The target was a tetratricopeptide repeat protein from Archangiaceae, or possibly a single domain of it. Its binding site spanned several helices and their connecting loops, with hydrophobic side chains set among charged ones.

Target sequence: MHMTPEELRSRLQAAKQLQAGSARRIQAHRELAEQCPACVPNLLSLSRSLLLDRQDTGAQERFDEGEQALRLAVESSGEDASALVELAHFLDVVRDSPEEAEPLFAEAAQRASKLLEEAWAGWIGVLSQQEKFDAALELSSRAQRVFPDSELIAEATALVRQSAAREE

Starting design, a 67-residue minibinder: RLRYRARAFLRFLERYGALRLTPEERRFLEEELPEEVAEAFRRFAREGRESLETAAREVERILREAA

Computed backbone of the complex, before any changes:
């Protein structure tokens, strides 16, 4: 591998120290995209900087490049919710196309909901492992109100009750 | 529809930090001047020749002139 995760993070952080929308920052993100084309955080930052460039001259080309960066970010991330939301906002406003944005927002919402369900179930579990049973059950109550049919949360909750009973 | 498009445009400009509105200014633009905001939006999106900064300054002009 030509670039380590540490090198990638360092270069991305260095680019982020430059003023958003400046020509230098845009160029830094472009160069990083050439070396690591599938780096989603870089692609998202590139698109944002292209949109923040204050010049009217070249705006069309920058918007086109920004859209392509967003589409690659969605593709490279396997349709991650944050990339989907960014592309959806771009299509809704820059392209004045809520019709194209709708399915992207819908998929993002579905993926974000699944992640939240998983995070809550895991959180309940680690609270129980720390013998914080009241906190685990309070969190379970909140989680079940949002996801009443979640097997994952129901299973985590059952284990909390089982563990709490054994503390006798 | 027109109020929704005005809202989408204003929220996008705020999301990128190109425009900062008080809650009252945002409600006023969305509720009292949605046609003016939507027209600015259509010019921005239709031609694709304006930066976000230029679009934000047009919204500020609309608000200023309504005062």

All structures and binding effects described here were computed, and none was measured.

The target offered a nonpolar surface that included L51, L52, F63, V93 and V94, bordered by R48, R54, D56, E86, D92 and D96. The binder approached it with helix 1 (R5, F12, R15, Y16), helix 3 (F41, F44, E47), and a loop running into helix 4 (G48, S51, L52, E53, T54). Each mutant was made from the best design so far, the current lead, and compared with it. All substitutions were in the binder.

R15N, in helix 1, was predicted to weaken affinity greatly. The arginine had formed a salt bridge with target E86 and lain against H89, although it also sat near the like charge of R48. Asparagine kept only a hydrogen bond to target R48, made through the backbone. The reach and charge of arginine were apparently worth more than relief from that repulsion.

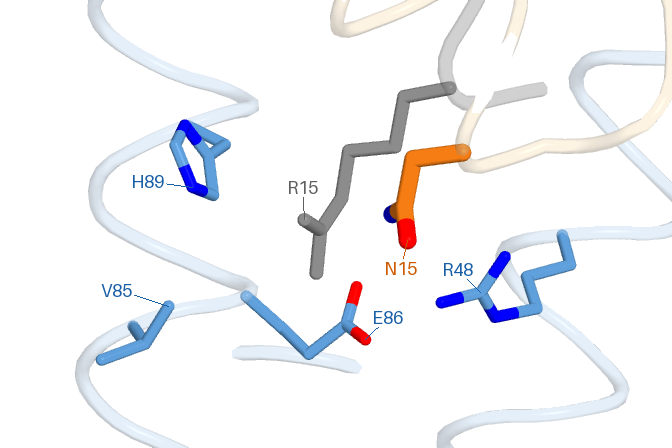
R15N, with the old side chain in gray, the new one in orange, and target R48, V85, E86 and H89 in blue. These views use one predicted model apiece and draw its polar contacts as dashes; the text follows the consensus of the predictions, so the two can differ.

The computed consequence of F9Y, also in helix 1, was a loss of binding. Phenylalanine and tyrosine both only grazed target V93, so the contacts did not explain the result.

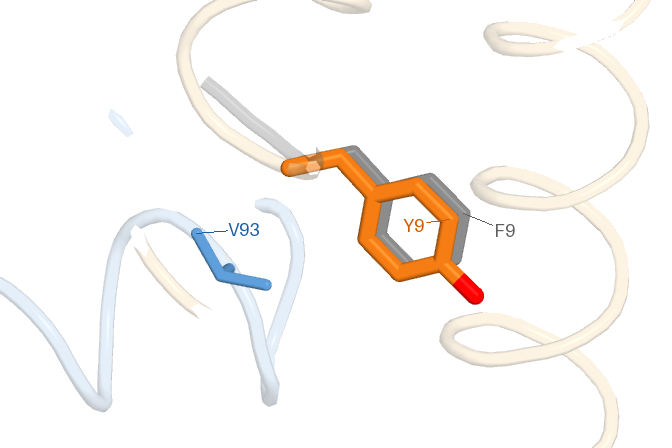
F9Y beside target V93.

The model suggested that F9L left affinity far lower than before. No reliable bound arrangement emerged, although the original ring had hardly met target V93. Since both replacements fared poorly, binder F9 may have had a structural role, perhaps in holding the helices together.

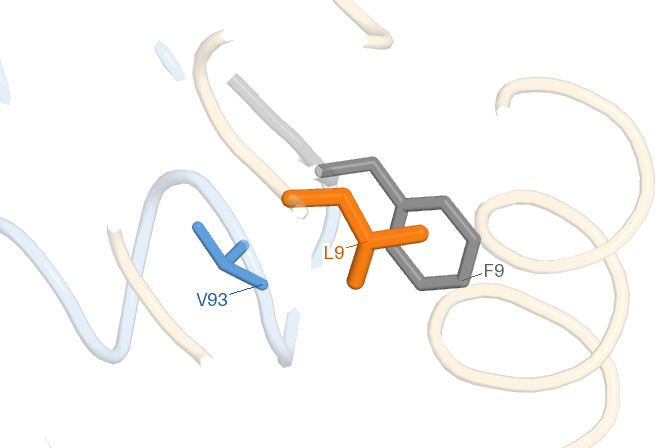
F9L shown with target V93.

With R5P, the predicted grip on the target loosened sharply. Near the start of helix 1, the arginine had formed salt bridges with target D92 and D96, hydrogen-bonded to the backbone of D92 and rested on P98. Proline made no lasting contact. It could offer this acidic patch neither charge nor a hydrogen-bond donor, and it may also have disturbed the helix.

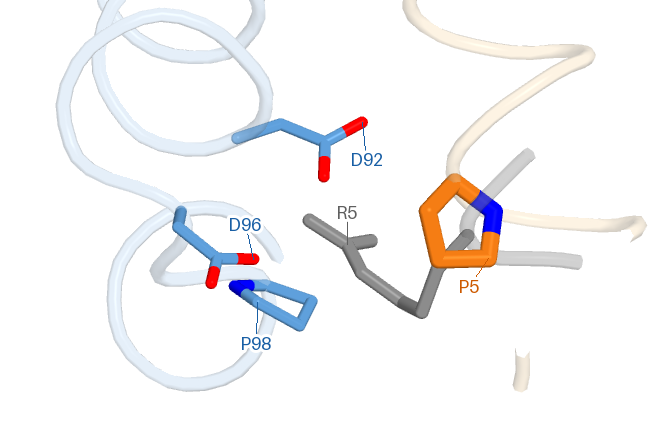
R5P near target D92, D96 and P98.

Compared with the current lead, still the starting design, Y4F+F12Y+F41M showed a large loss of predicted affinity. Position 4 stayed clear of the target. Tyrosine at 12 kept the phenylalanine's contacts with target L51, H89, V93 and V94 and added F90, while methionine at 41, in helix 3, kept V93 but lost D96. Binder F9 and L52 gained contacts, but binder S51 lost its hold on target R54 and one of its hydrogen bonds to D56. A hydroxyl in nonpolar surroundings may have been costly, though no single substitution could be blamed.

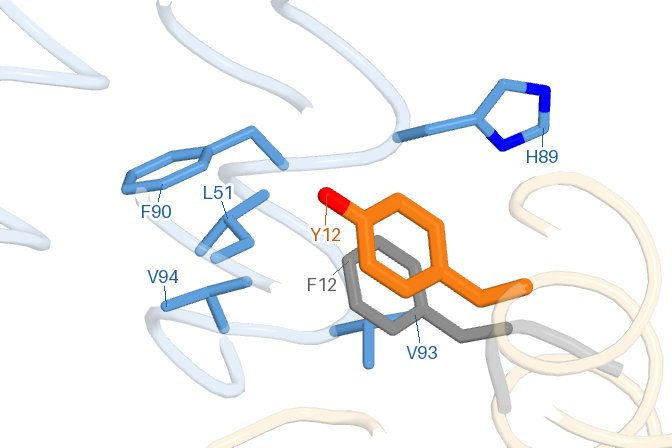
F12Y among target L51, H89, F90, V93 and V94.

E50I, in the loop before helix 4, improved predicted affinity. The glutamate had only skimmed target D56, A59 and F63. Isoleucine settled against D56, and binder T54 began to pack there too. Removing a negative charge beside an aspartate probably helped, as may the snug fit of a branched side chain. This mutant became the current lead.

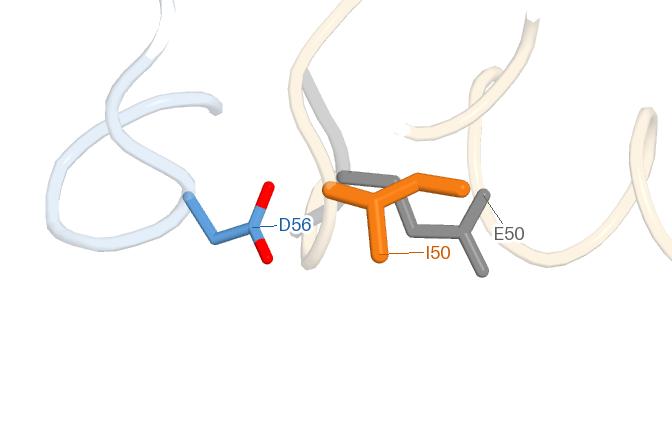
E50I next to target D56.

For Y16W, in helix 1, the modelled result was weaker complex formation. Tyrosine had lain across target R48, L51 and L52. Tryptophan kept R48 and L51, added a backbone hydrogen bond with R48 and reached E86 and H89, but gave up L52. The larger ring seemed to trade a well-matched hydrophobic partner for more polar ones.

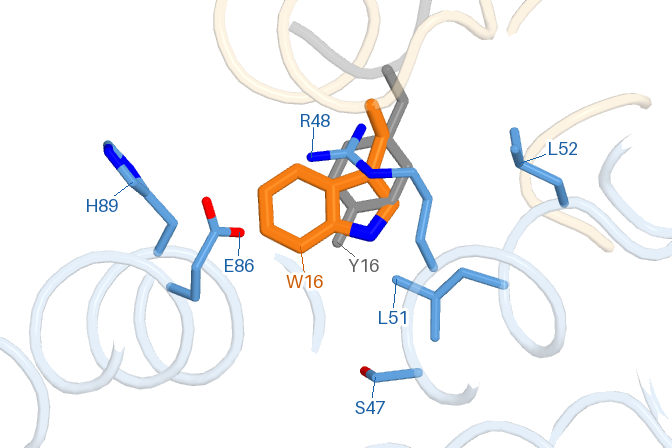
Y16W with target R48, L51, L52, E86 and H89.

According to the model, F12A left affinity much lower. The phenyl ring had bridged target L51, H89, V93 and V94, whereas alanine reached only V93. Binder Y16 also lost target L52. A methyl group presumably left the middle of the hydrophobic patch unfilled.

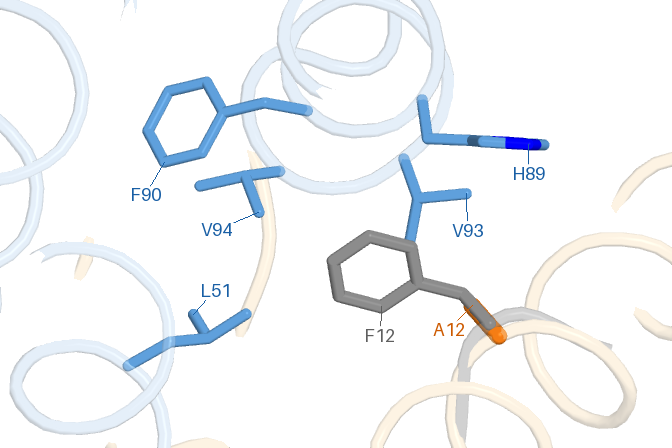
F12A facing target L51, H89, F90, V93 and V94.

The computed grip of the E53P mutant tightened. In the current lead, this glutamate near the start of helix 4 had simply packed against target R54. Proline lay against target L52, D53 and R54 together. A helix's first turn tolerates proline well, and the rigid ring may have steadied the binder there while removing an acid from the vicinity of target D53. E53P was carried forward alongside E50I.

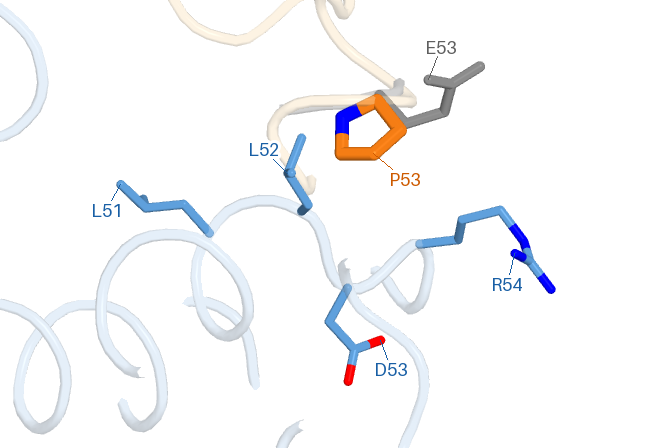
E53P against target L51, L52, D53 and R54.

Relative to that design, E14Q+A40V+R49E showed a gain in predicted affinity. Position 14 in helix 1 and position 40 in helix 3 made no persistent target contact before or after, and loop position 49 merely brushed target D56 with either side chain. The contacts gave no explanation, and the credit could not be divided. All three substitutions entered the current lead.

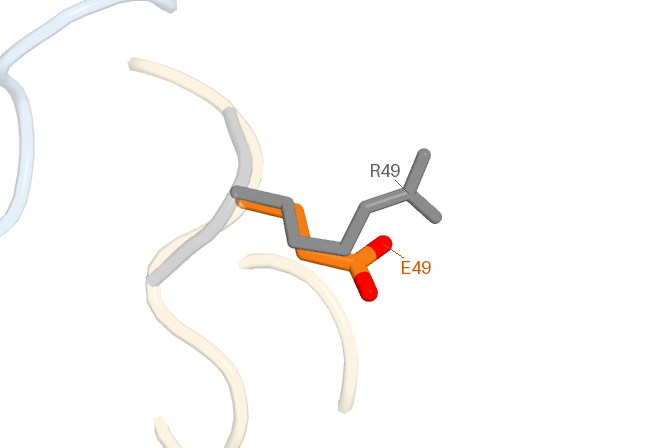
R49E, with no target residue close enough to be drawn.

Y16M+G17Q+F44K was predicted to weaken affinity severely. Methionine at 16 still lay on target R48, L51 and L52, but a backbone hydrogen bond that the tyrosine had by then formed with R48 was gone. Loop position 17 lost its faint touch on R48. In helix 3, F44 had covered target F63 and V94, and lysine engaged neither. Binder F41 and A45 lost their contacts too, while binder L52 picked up target F63. A charge facing nonpolar surface was a plausible cause, but F44K was not tested alone.

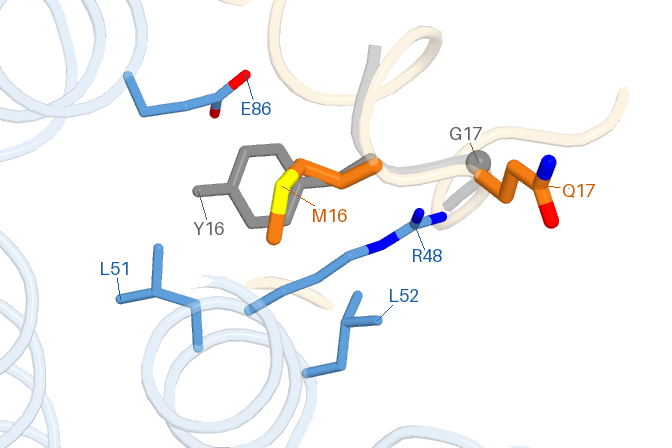
Y16M and G17Q near target R48, L51, L52 and E86.

The calculated effect of A45I, in helix 3, was a large loss of binding. Alanine had fitted against target V94. Isoleucine touched both V94 and D96, but the neighboring binder R46 lost its salt bridge with D96. The extra bulk appeared to crowd out a useful ion pair.

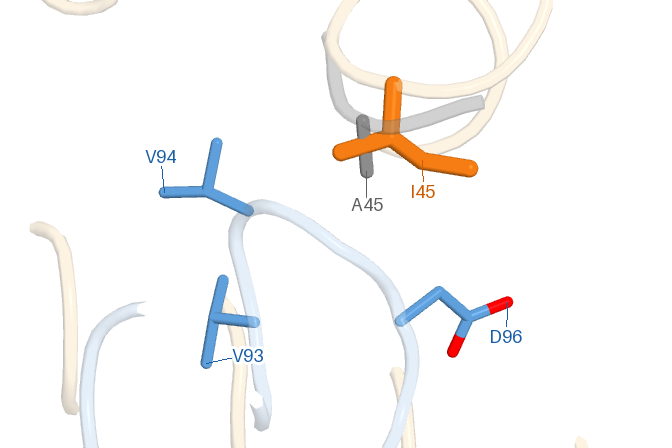
A45I beside target V93, V94 and D96.

The model placed the affinity of R46I+P53N+R57K far below that of the current lead. Isoleucine at 46 gave up the salt bridge with target D96 and scarcely reached that residue. Asparagine at 53 replaced the proline's packing on target L52, D53 and R54 with a hydrogen bond to the backbone of L52. Position 57, in helix 4, lost a marginal contact with target R54. Either of the first two changes could have been costly, but their effects were not separated.

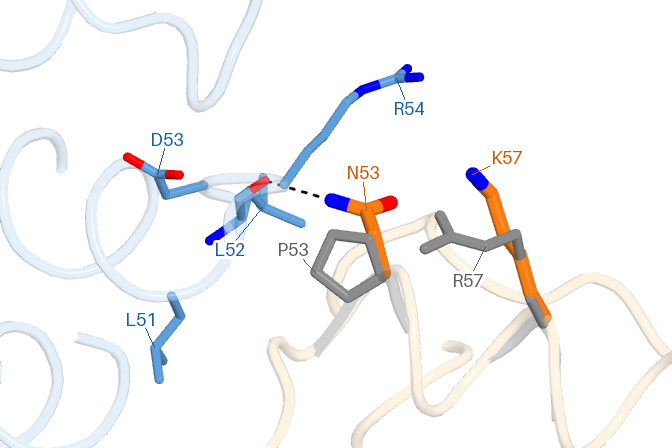
P53N and R57K with target L51, L52, D53 and R54.

With F12V, the modelled grip loosened. Like alanine, valine retained only target V93 from the ring's former partners. Binder Y16 lost target L52 and its hydrogen bond with R48, and binder A45 left V94. Binder R15 gained a backbone hydrogen bond with R48 but also came near its positive charge. Hydrophobic character alone seemed insufficient at position 12 without the span of the ring.

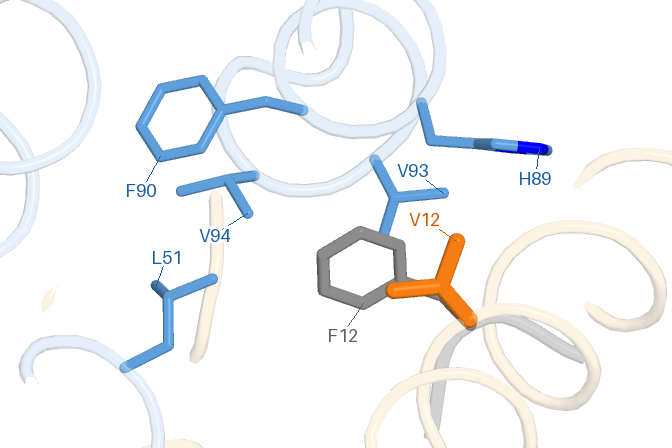
F12V among target L51, H89, F90, V93 and V94.

Against the current lead, L52Y showed a steep fall in predicted affinity. This binder leucine in helix 4 had rested on target L51, and with tyrosine the complex could not be modelled with confidence. A larger, hydroxyl-bearing ring may not have fitted there, though without a dependable structure this remained conjecture.

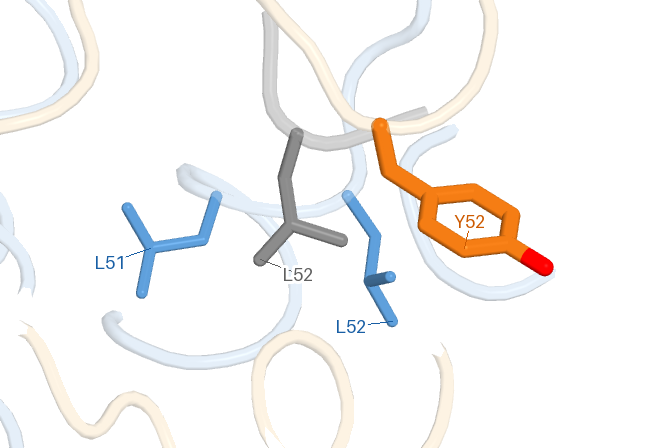
L52Y laid onto the earlier design's pose, beside target L51 and L52.

I50M was expected to weaken affinity. Isoleucine had packed on target D56, whereas methionine only skirted D56, A59 and F63, much as the original glutamate had. Binder R15, Y16 and G48 gained hydrogen bonds, but Y16 lost target L52 and A45 lost V94. Since methionine was also uncharged, the advantage of isoleucine probably involved its compact, branched shape.

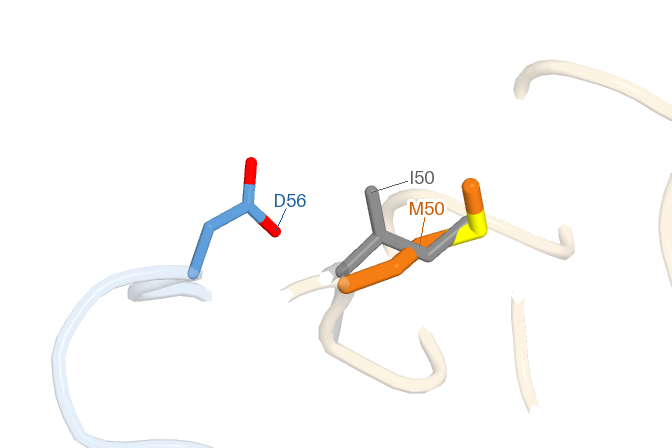
I50M next to target D56.

The predicted consequence of F12V+E47T+S51Y was a large loss, and no trustworthy complex was obtained. In the current lead, F12 had filled the hydrophobic patch and E47, in helix 3, had made a backbone hydrogen bond with target Q60. The small loop residue S51 had hydrogen-bonded to both R54 and D56 of the target, an arrangement tyrosine was unlikely to reproduce. F12V alone had cost less, which implicated the added substitutions without distinguishing between them.

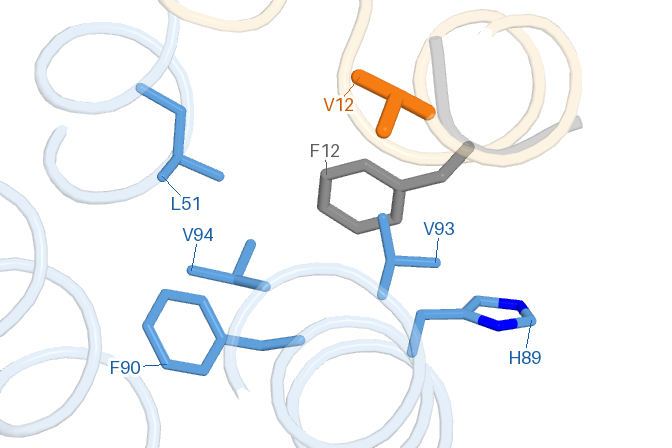
F12V, one of this mutant's substitutions, with target L51, H89, F90, V93 and V94.

The best design overall carried E14Q+A40V+R49E+E50I+E53P. It was predicted to bind far better than the starting design, and its interface was modelled with confidence.

Its sequence was: RLRYRARAFLRFLQRYGALRLTPEERRFLEEELPEEVAEVFRRFAREGEISLPTAAREVERILREAA

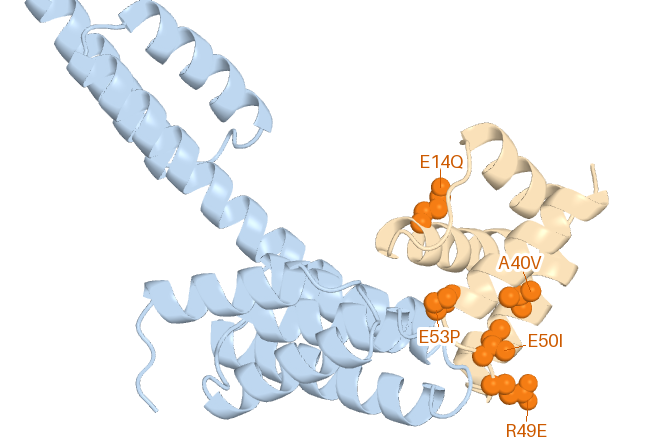
The final complex, with the target in pale blue, the binder in pale orange, and side chains that differ from the start as orange spheres.

For this target, the predictions favored a hydrophobic center flanked by arginines. The center called for phenylalanine at binder position 12, over target L51, H89, V93 and V94, with tyrosine at 16 and leucine at 52 also covering L51. Binder F41 and F44 extended the cover across target V93, V94 and F63, although they were only changed in combinations. At the edges, binder R5 paired with target D92 and D96, R15 with E86, and R46 with D96. Along the target's D53–D56 loop, the preferred residues were a branched isoleucine at binder position 50 and a rigid proline at 53, with S51 and T54 supplying hydrogen bonds.

The predictions argued against shrinking binder F12, enlarging Y16, A45 or L52, and giving up the arginine salt bridges. They also favored keeping F9 and adopting Q14, V40 and E49 as a set, for reasons the contacts did not reveal. Reaching more target residues was no benefit in itself when it displaced well-matched packing or an ion pair.